# Shaping a Minibinder Against an SGNH Hydrolase-Type Esterase

Our target was an SGNH hydrolase-type esterase domain-containing protein from Acidobacteriota. The site was a stretch of loops, bordered by helices and strands, with many nonpolar side chains and a few polar ones.

The target sequence: MGMRGTRRACSAHDSSRGGGACAAALTASLALLAACSSGGGSSTTPTSPSPPAQNAPVVYTAIGASDAAGVGASVPCLPLATSCRESTAYVGLIQRRLAETRTVALLNLALPGGVLGPDIEAIGDELGRNIPGNFLTQLAPFVPPTTTLVTIFAGGNDTNTLALAVAAGRGGADPSSFVAQQVQGFARDYGRLIDSIRARAPGAFIVVANLPNFGALPYLEGRPVAERRIVQDIAVRLTREAINPLSSRVPVVDLMCEPRSYQPGTYSPDGFHPSDQGYALVAETFLQAITSGTAPAPPSSCAAMTLVG

The starting binder, a helical protein of 63 residues: TKEEFREKMREVLKKDKDLTDEEIEEIIDEFMRLMKKHGIDTELPLVGIFSPKMVLELIKFWR

The predicted pose of the binder on its target:
């Protein structure tokens, strides 16, 4: 007897086959609600590997930008580092926590200033931001095939780049349409990033973080409200329309609607990168998903999404 | 090896047409010095993903 997975509007066992042979075993309320594609095969292979067992060795690859490198932390976790056990940044905190019960090999694919994909990279370069690269084309191909855990934290530089582009007049008479197009492209590139990682490391448990509302963060204190609202709109749309929908494929951990994302002590003096306290929050949030193997879908809306009005 | 790593780094940095051969060697020297300073393995197979902009950003961050 196969296990009953979840109760879903569709799923893993939901249709009777001709002949009804399955009914002889048990009549669970499977049926149906699954409504998944019938060829849907198992969603347990490329889209949902299990997290590493509590005592099993972990091969941890982190993907991210300056946050993955620990900018703002007392002790960073440098790009390309293979151990960050003394770090106060989230990659190092995750490594240290998991290492309490098992070996943890780390590769920190952190690229400070990096963005998710090539389209926003090109926009940033046109605006003079000197973007050093993107995760999809330059980091994903180098995820070790033996990787069993991946954390992804992406979107901060993307948000700031798109906000600058809008402020510089990109989109002309229709900046809202420009933003919508970039959010859609970011969503497609994030899906491609996950696909690329899975193709390279088919056993990897992948967990991603959404974004805090960057428009409400201290680095923008004193800026005009209209400018802060542009940043808010982009961060909220990237979260709601691009990152949170990934919860159908990978655990998505929620920073947007987490109230501690908006406490004064969460950010370092630059007002954008986390402090040690903020990195502990990020690490805790990832670790809850890593240890349980799942995360609740992030809320579709919350008060944090309108902090700038 | 160190020499194989240097040769691959030269291939990467020559993509920037504004760098002289002398500047390229200085950048490689600094990159390798910083990798050693921070205990980053020079035999990483990652050299092939670098671009001149990534190399310079890594140097900047590692300083």

However plausible they sound, these structures and binding effects were all computed, not measured. Each variant was built from, and compared with, the best design so far, which we'll call the parent.

## Around the binder's third and fourth helices

We began with S51L. The binder's Ser51, in the loop between these helices, only grazed the target's Pro132 and Gln138. Against the target, the mutation made for a worse predicted binder. Leucine packed against Gln138, and the binder's Ile49 and Lys53 gained contacts with the target's Pro141 and Pro132. Extra contact was not enough, perhaps because this turn suited a small, polar residue.

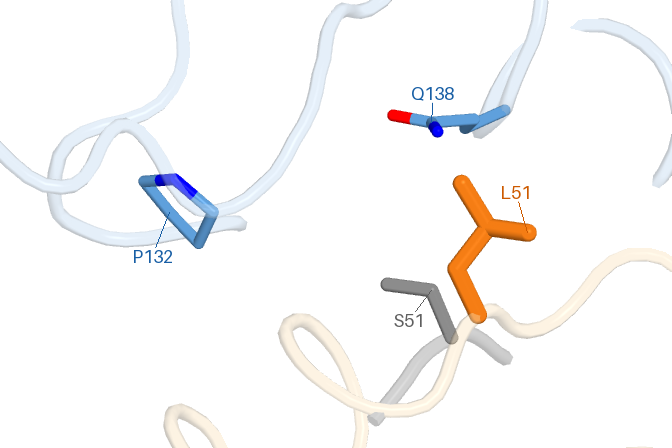
S51L beside the target's Pro132 and Gln138, with the old side chain gray, the new one orange and target residues blue. Throughout, dashed lines are the polar contacts of just the one model drawn; the text follows the consensus of the predictions, so the two can differ.

In the binder's fourth helix, Met54 rested on the target's Leu111. Consider M54E, which greatly worsened predicted binding. The variant had no reliable pose. Glutamate likely fared badly because pressing a charge against leucine costs it water and offers no partner in return.

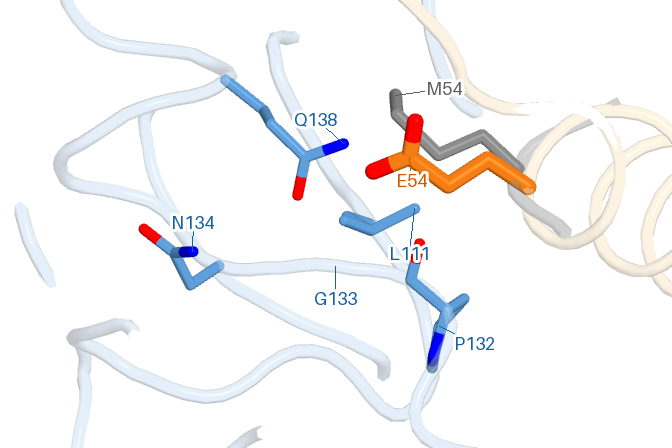
M54E laid onto the parent's pose, with the target's Leu111, Pro132 and Gln138.

Next came L46F, in the third helix, where the binder's Leu46 lay against the target's Phe142. One would expect this variant to bind about as tightly as the parent. Phenylalanine kept the same partner, so the ring apparently added little, and leucine stayed.

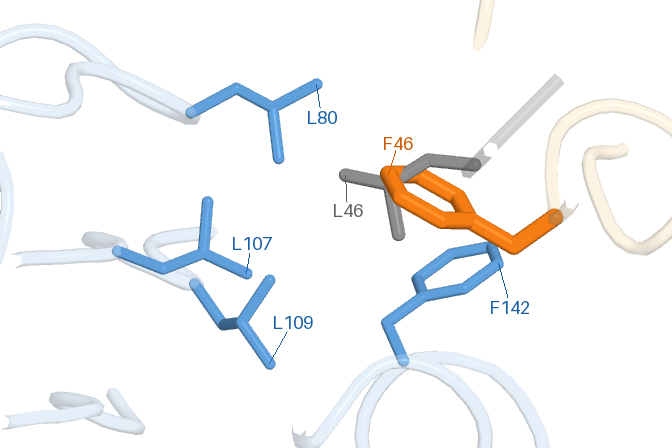
L46F with the target's Leu80, Leu107, Leu109 and Phe142.

W62M replaced a binder tryptophan that packed against the target's Leu78 and Leu80 and hydrogen-bonded to the backbone of Pro79. It made for a weaker predicted binder. Methionine merely brushed Leu78, although the binder's Phe50 gained contact with the target's Phe142. The indole probably mattered because it offered both a broad face and a hydrogen-bond donor.

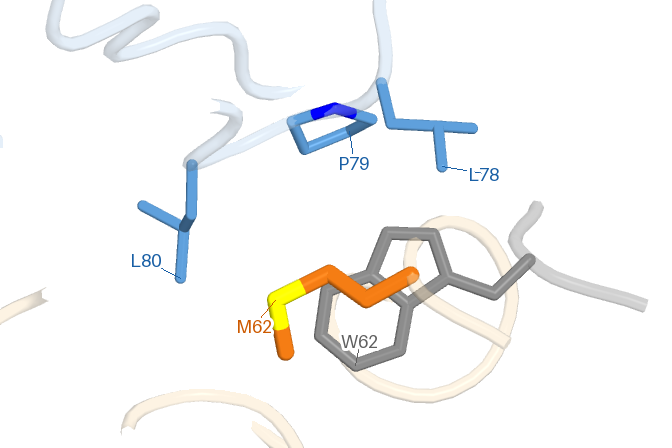
W62M with the target's Leu78, Pro79 and Leu80.

The binder's Glu57, also in the fourth helix, leaned on the target's Pro132. Consider E57Q, which greatly improved predicted binding and became the parent. Glutamine kept that contact and added a hydrogen bond to the target's backbone at Pro112. Its amide can donate to a carbonyl, as a charged carboxylate cannot, and shedding a charge beside proline may also have helped.

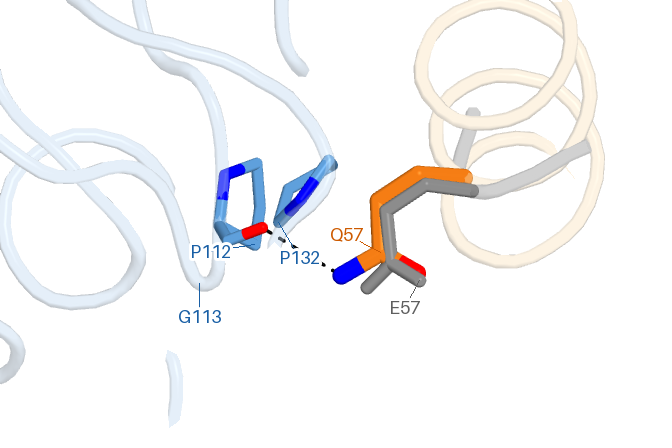
E57Q with the target's Pro112, Gly113 and Pro132.

Then came I49M, in the third helix. In this parent, the binder's Ile49 touched the target's Gln138 and Pro141. One would expect the variant to bind more tightly, and it became the next parent. The pose shifted, and methionine settled against the target's Leu80 and Phe142. A flexible, unbranched chain plausibly fitted that nonpolar surface better.

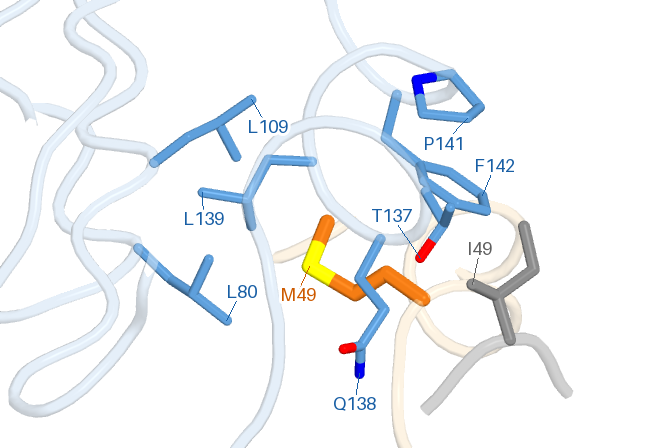
I49M with the target's Leu80, Gln138, Pro141 and Phe142.

I59V shortened a residue in the binder's fourth helix that had no lasting contact with the target. Predicted binding was essentially unchanged. Valine made no steady contact either, which probably explained the indifference, and isoleucine stayed.

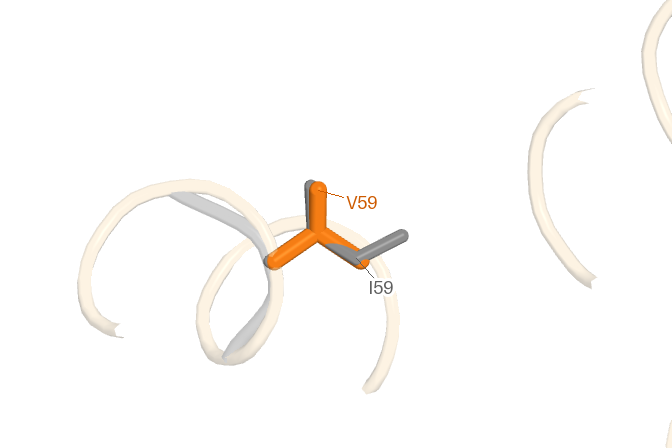
I59V, with no target residue close enough to be drawn.

## Near the target's Leu80 and Phe142

The binder's Ile40, in a loop, touched the target's Leu80, while its Met49 touched both Leu80 and Phe142. Consider I40Y with M49Y, a pair that worsened predicted binding. In a shifted pose, Tyr40 met the target's Leu80 and Ala81, and Tyr49 met Pro141 and Phe142. The binder's Ser51 gained a hydrogen bond to the target's Pro132 backbone, but binder positions 49 and 50 both lost Leu80. That loss may have been costly, though neither mutation could be blamed alone.

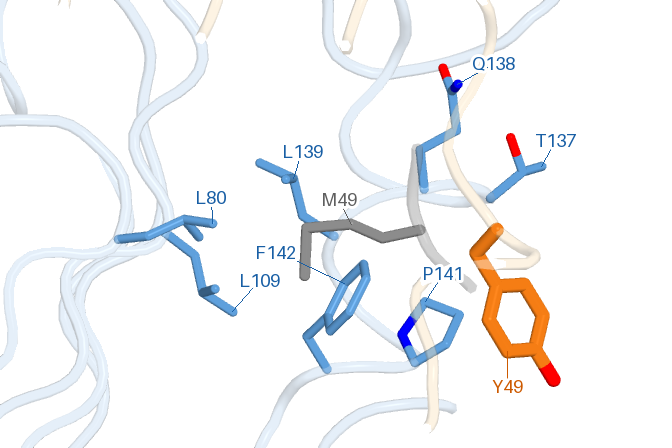
M49Y, one of the paired mutations, with the target's Leu80, Pro141 and Phe142.

G48I added a side chain to the binder's third helix, where Gly48 barely reached the target's Phe142. One would expect this variant to bind far more weakly than the parent. Isoleucine found no steady partner, and the pose moved, bringing the binder's Phe50 onto the target's Phe142 and Lys53 onto Pro132. Those contacts did not explain so large a loss.

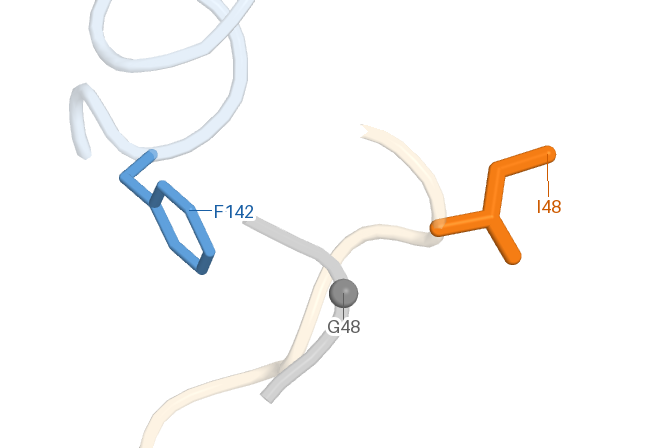
G48I with the target's Phe142.

G48D replaced the same glycine at the edge of Phe142, and made for a binder predicted to be about equal to the parent. Aspartate packed against that target ring as the pose shifted. The position evidently had room for a short side chain, even a charged one, but glycine was kept.

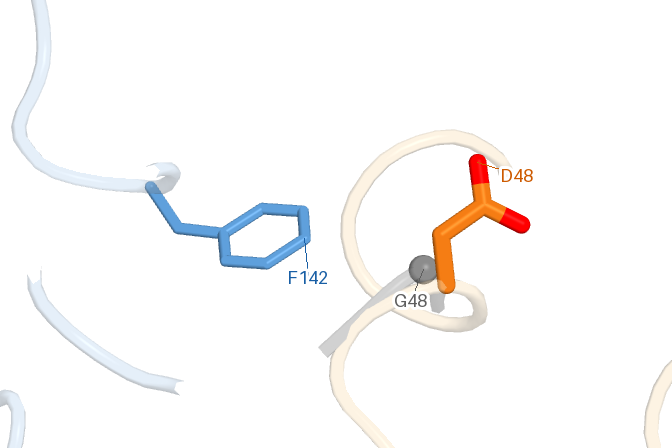
G48D with the target's Phe142.

## The fourth helix and the loops before it

The binder's Lys53 formed a salt bridge with the target's Asp125 and a hydrogen bond to the backbone of Ile131. Consider K53R, which left predicted binding about where it was. Arginine preserved both interactions and, in a shifted pose, also touched the target's Pro132. Either long, positive side chain seemed able to do the job, and lysine stayed.

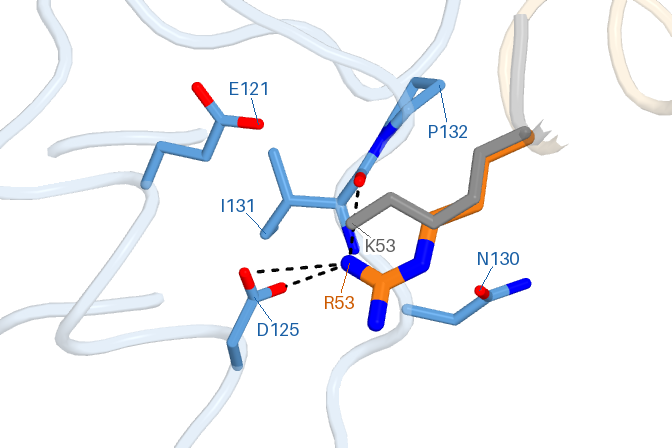
K53R with the target's Asp125, Ile131 and Pro132.

I40R and M54A came together, replacing the binder's isoleucine on the target's Leu80 and its methionine on Leu111. One would expect this variant to bind much more weakly. Arg40 touched the target's Ala81 instead, and Ala54 only skimmed Leu111 and Pro132. The pose moved, with the binder's Ser51 hydrogen-bonding to the target's Pro132 backbone and Trp62 packing against Pro79. Uncovering the leucines probably outweighed those gains, although each mutation's share was unknown.

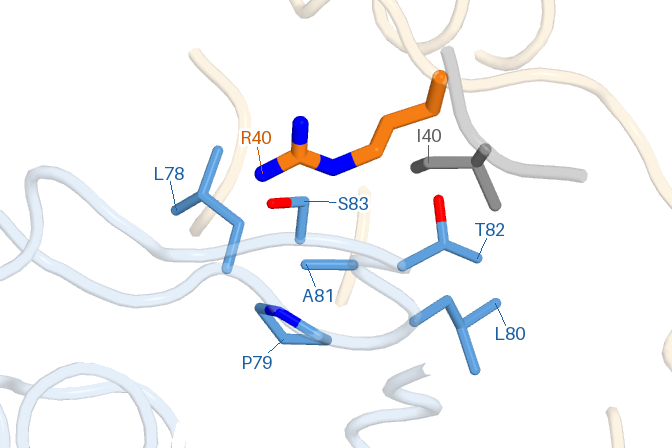
I40R, one of the paired mutations, with the target's Leu78, Leu80 and Ala81.

G48P returned to the binder glycine that grazed the target's Phe142. It made for little change in predicted binding, and was not kept. Proline lay against the ring, again in a shifted pose. With aspartate and proline tolerated, isoleucine's bulky, branched shape may have been its problem.

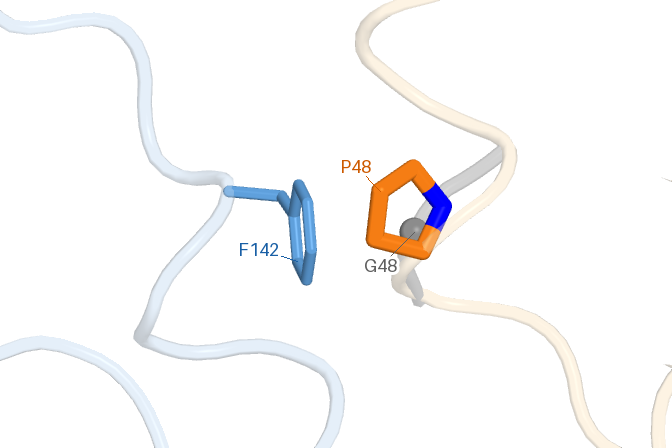
G48P with the target's Phe142.

Back in the loop, the binder's Ser51 sat at the fringe of the target's Pro132 and Gln138. Consider S51I, which sharply worsened predicted binding. No dependable pose emerged. Both larger nonpolar residues had now lost to serine, and isoleucine's branching next to the backbone may have been especially awkward in this turn.

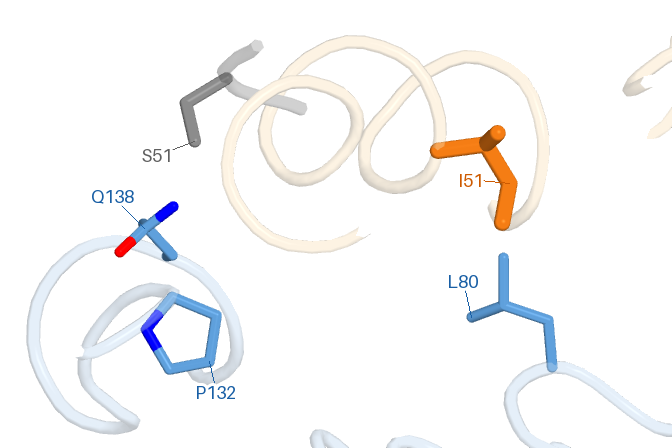
S51I laid onto the parent's pose, with the target's Leu80, Pro132 and Gln138.

## Across the site from Phe142 to Pro79

P45K and L46M changed neighbors in the binder's third helix, where Pro45 brushed the target's Phe142 and Leu46 packed against it. One would expect the variant to bind more tightly, and it became the parent. Lys45 still barely met Phe142, while Met46 held that ring and also reached the target's Leu107. Methionine's reach was a plausible explanation, but replacing proline could also have altered the helix, and neither mutation was tested alone.

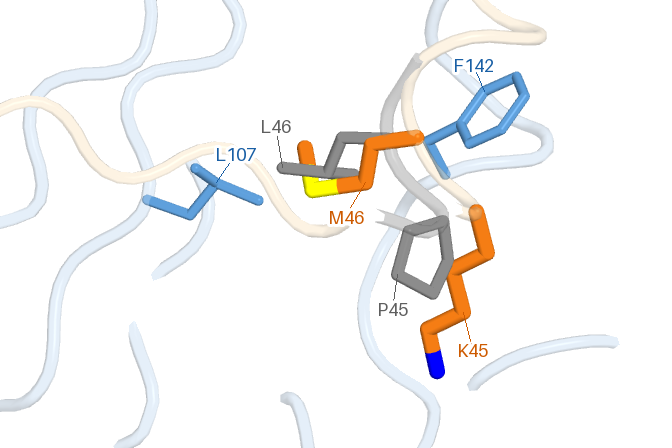
P45K and L46M with the target's Leu107 and Phe142.

K53R was then tried in this parent, whose lysine still engaged the target's Asp125 and the Ile131 backbone. Once more it made for an essentially unchanged predicted binder. Arginine reproduced the salt bridge and hydrogen bond, again suggesting that the two residues were interchangeable here, and lysine remained.

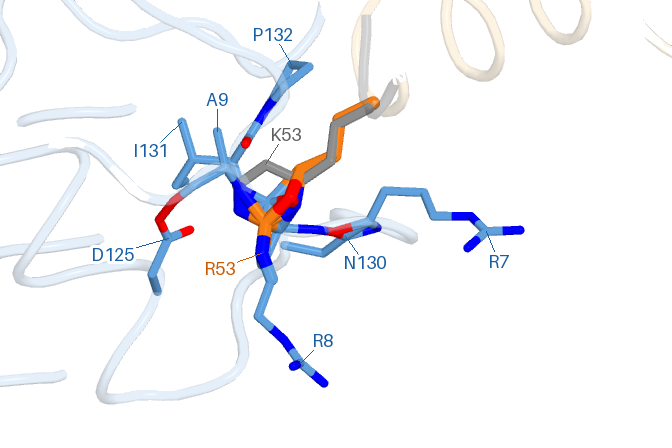
K53R with the target's Asp125, Asn130, Ile131 and Pro132.

The binder's Phe61, in the fourth helix, lay against the target's Val71, Pro79 and Pro112. Consider F61I, which left predicted binding roughly alone. Isoleucine lost Val71 but kept the prolines, so nonpolar contact with them may have mattered more than an aromatic ring. Phenylalanine was retained.

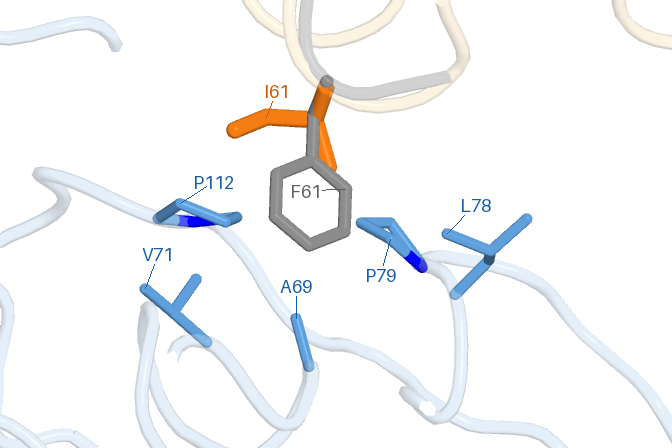
F61I with the target's Val71, Pro79 and Pro112.

## The whole interface

The best design carried P45K, L46M, I49M and E57Q. It was predicted to bind far better than the starting design, with a confidently modelled interface.

Its sequence: TKEEFREKMREVLKKDKDLTDEEIEEIIDEFMRLMKKHGIDTELKMVGMFSPKMVLQLIKFWR

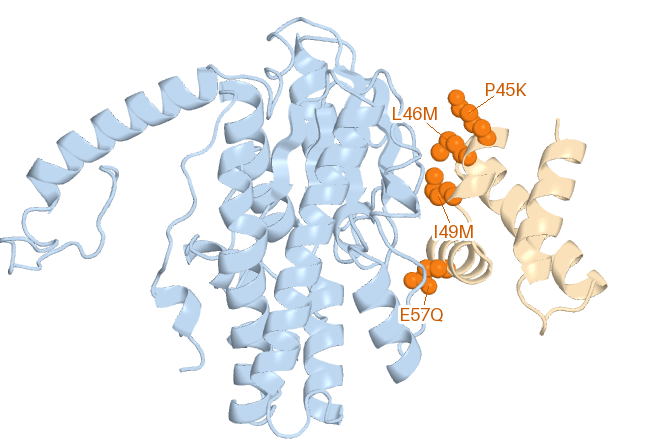
The final complex, with the target pale blue, the binder pale orange and the side chains that differ from the start as orange spheres.

So what did this target want? The predictions favored flexible, nonpolar side chains in the binder's third helix. Met49 covered the target's Leu80, Leu139 and Phe142, with its backbone hydrogen-bonded to Gln138. Met46, introduced alongside Lys45, reached the target's Leu107 and Phe142.

In the fourth helix, they favored Met54 against the target's Leu111, Trp62 along the Leu78–Leu80 loop, and phenylalanine or isoleucine at binder position 61. The binder's His38, Ile40, Phe50 and Leu58 also lined that target loop, though none was changed on its own. Polar groups did well where they had partners: the binder's neutral Gln57 with the target's Pro112 backbone, and lysine or arginine at binder position 53 with Asp125 and the Ile131 backbone.

On the binder, the predictions argued against glutamate at 54 or 57, methionine at 62, leucine or isoleucine at 51, and isoleucine at 48. They also disfavored the paired mutations I40Y with M49Y and I40R with M54A, both of which gave up packing on the target's leucines.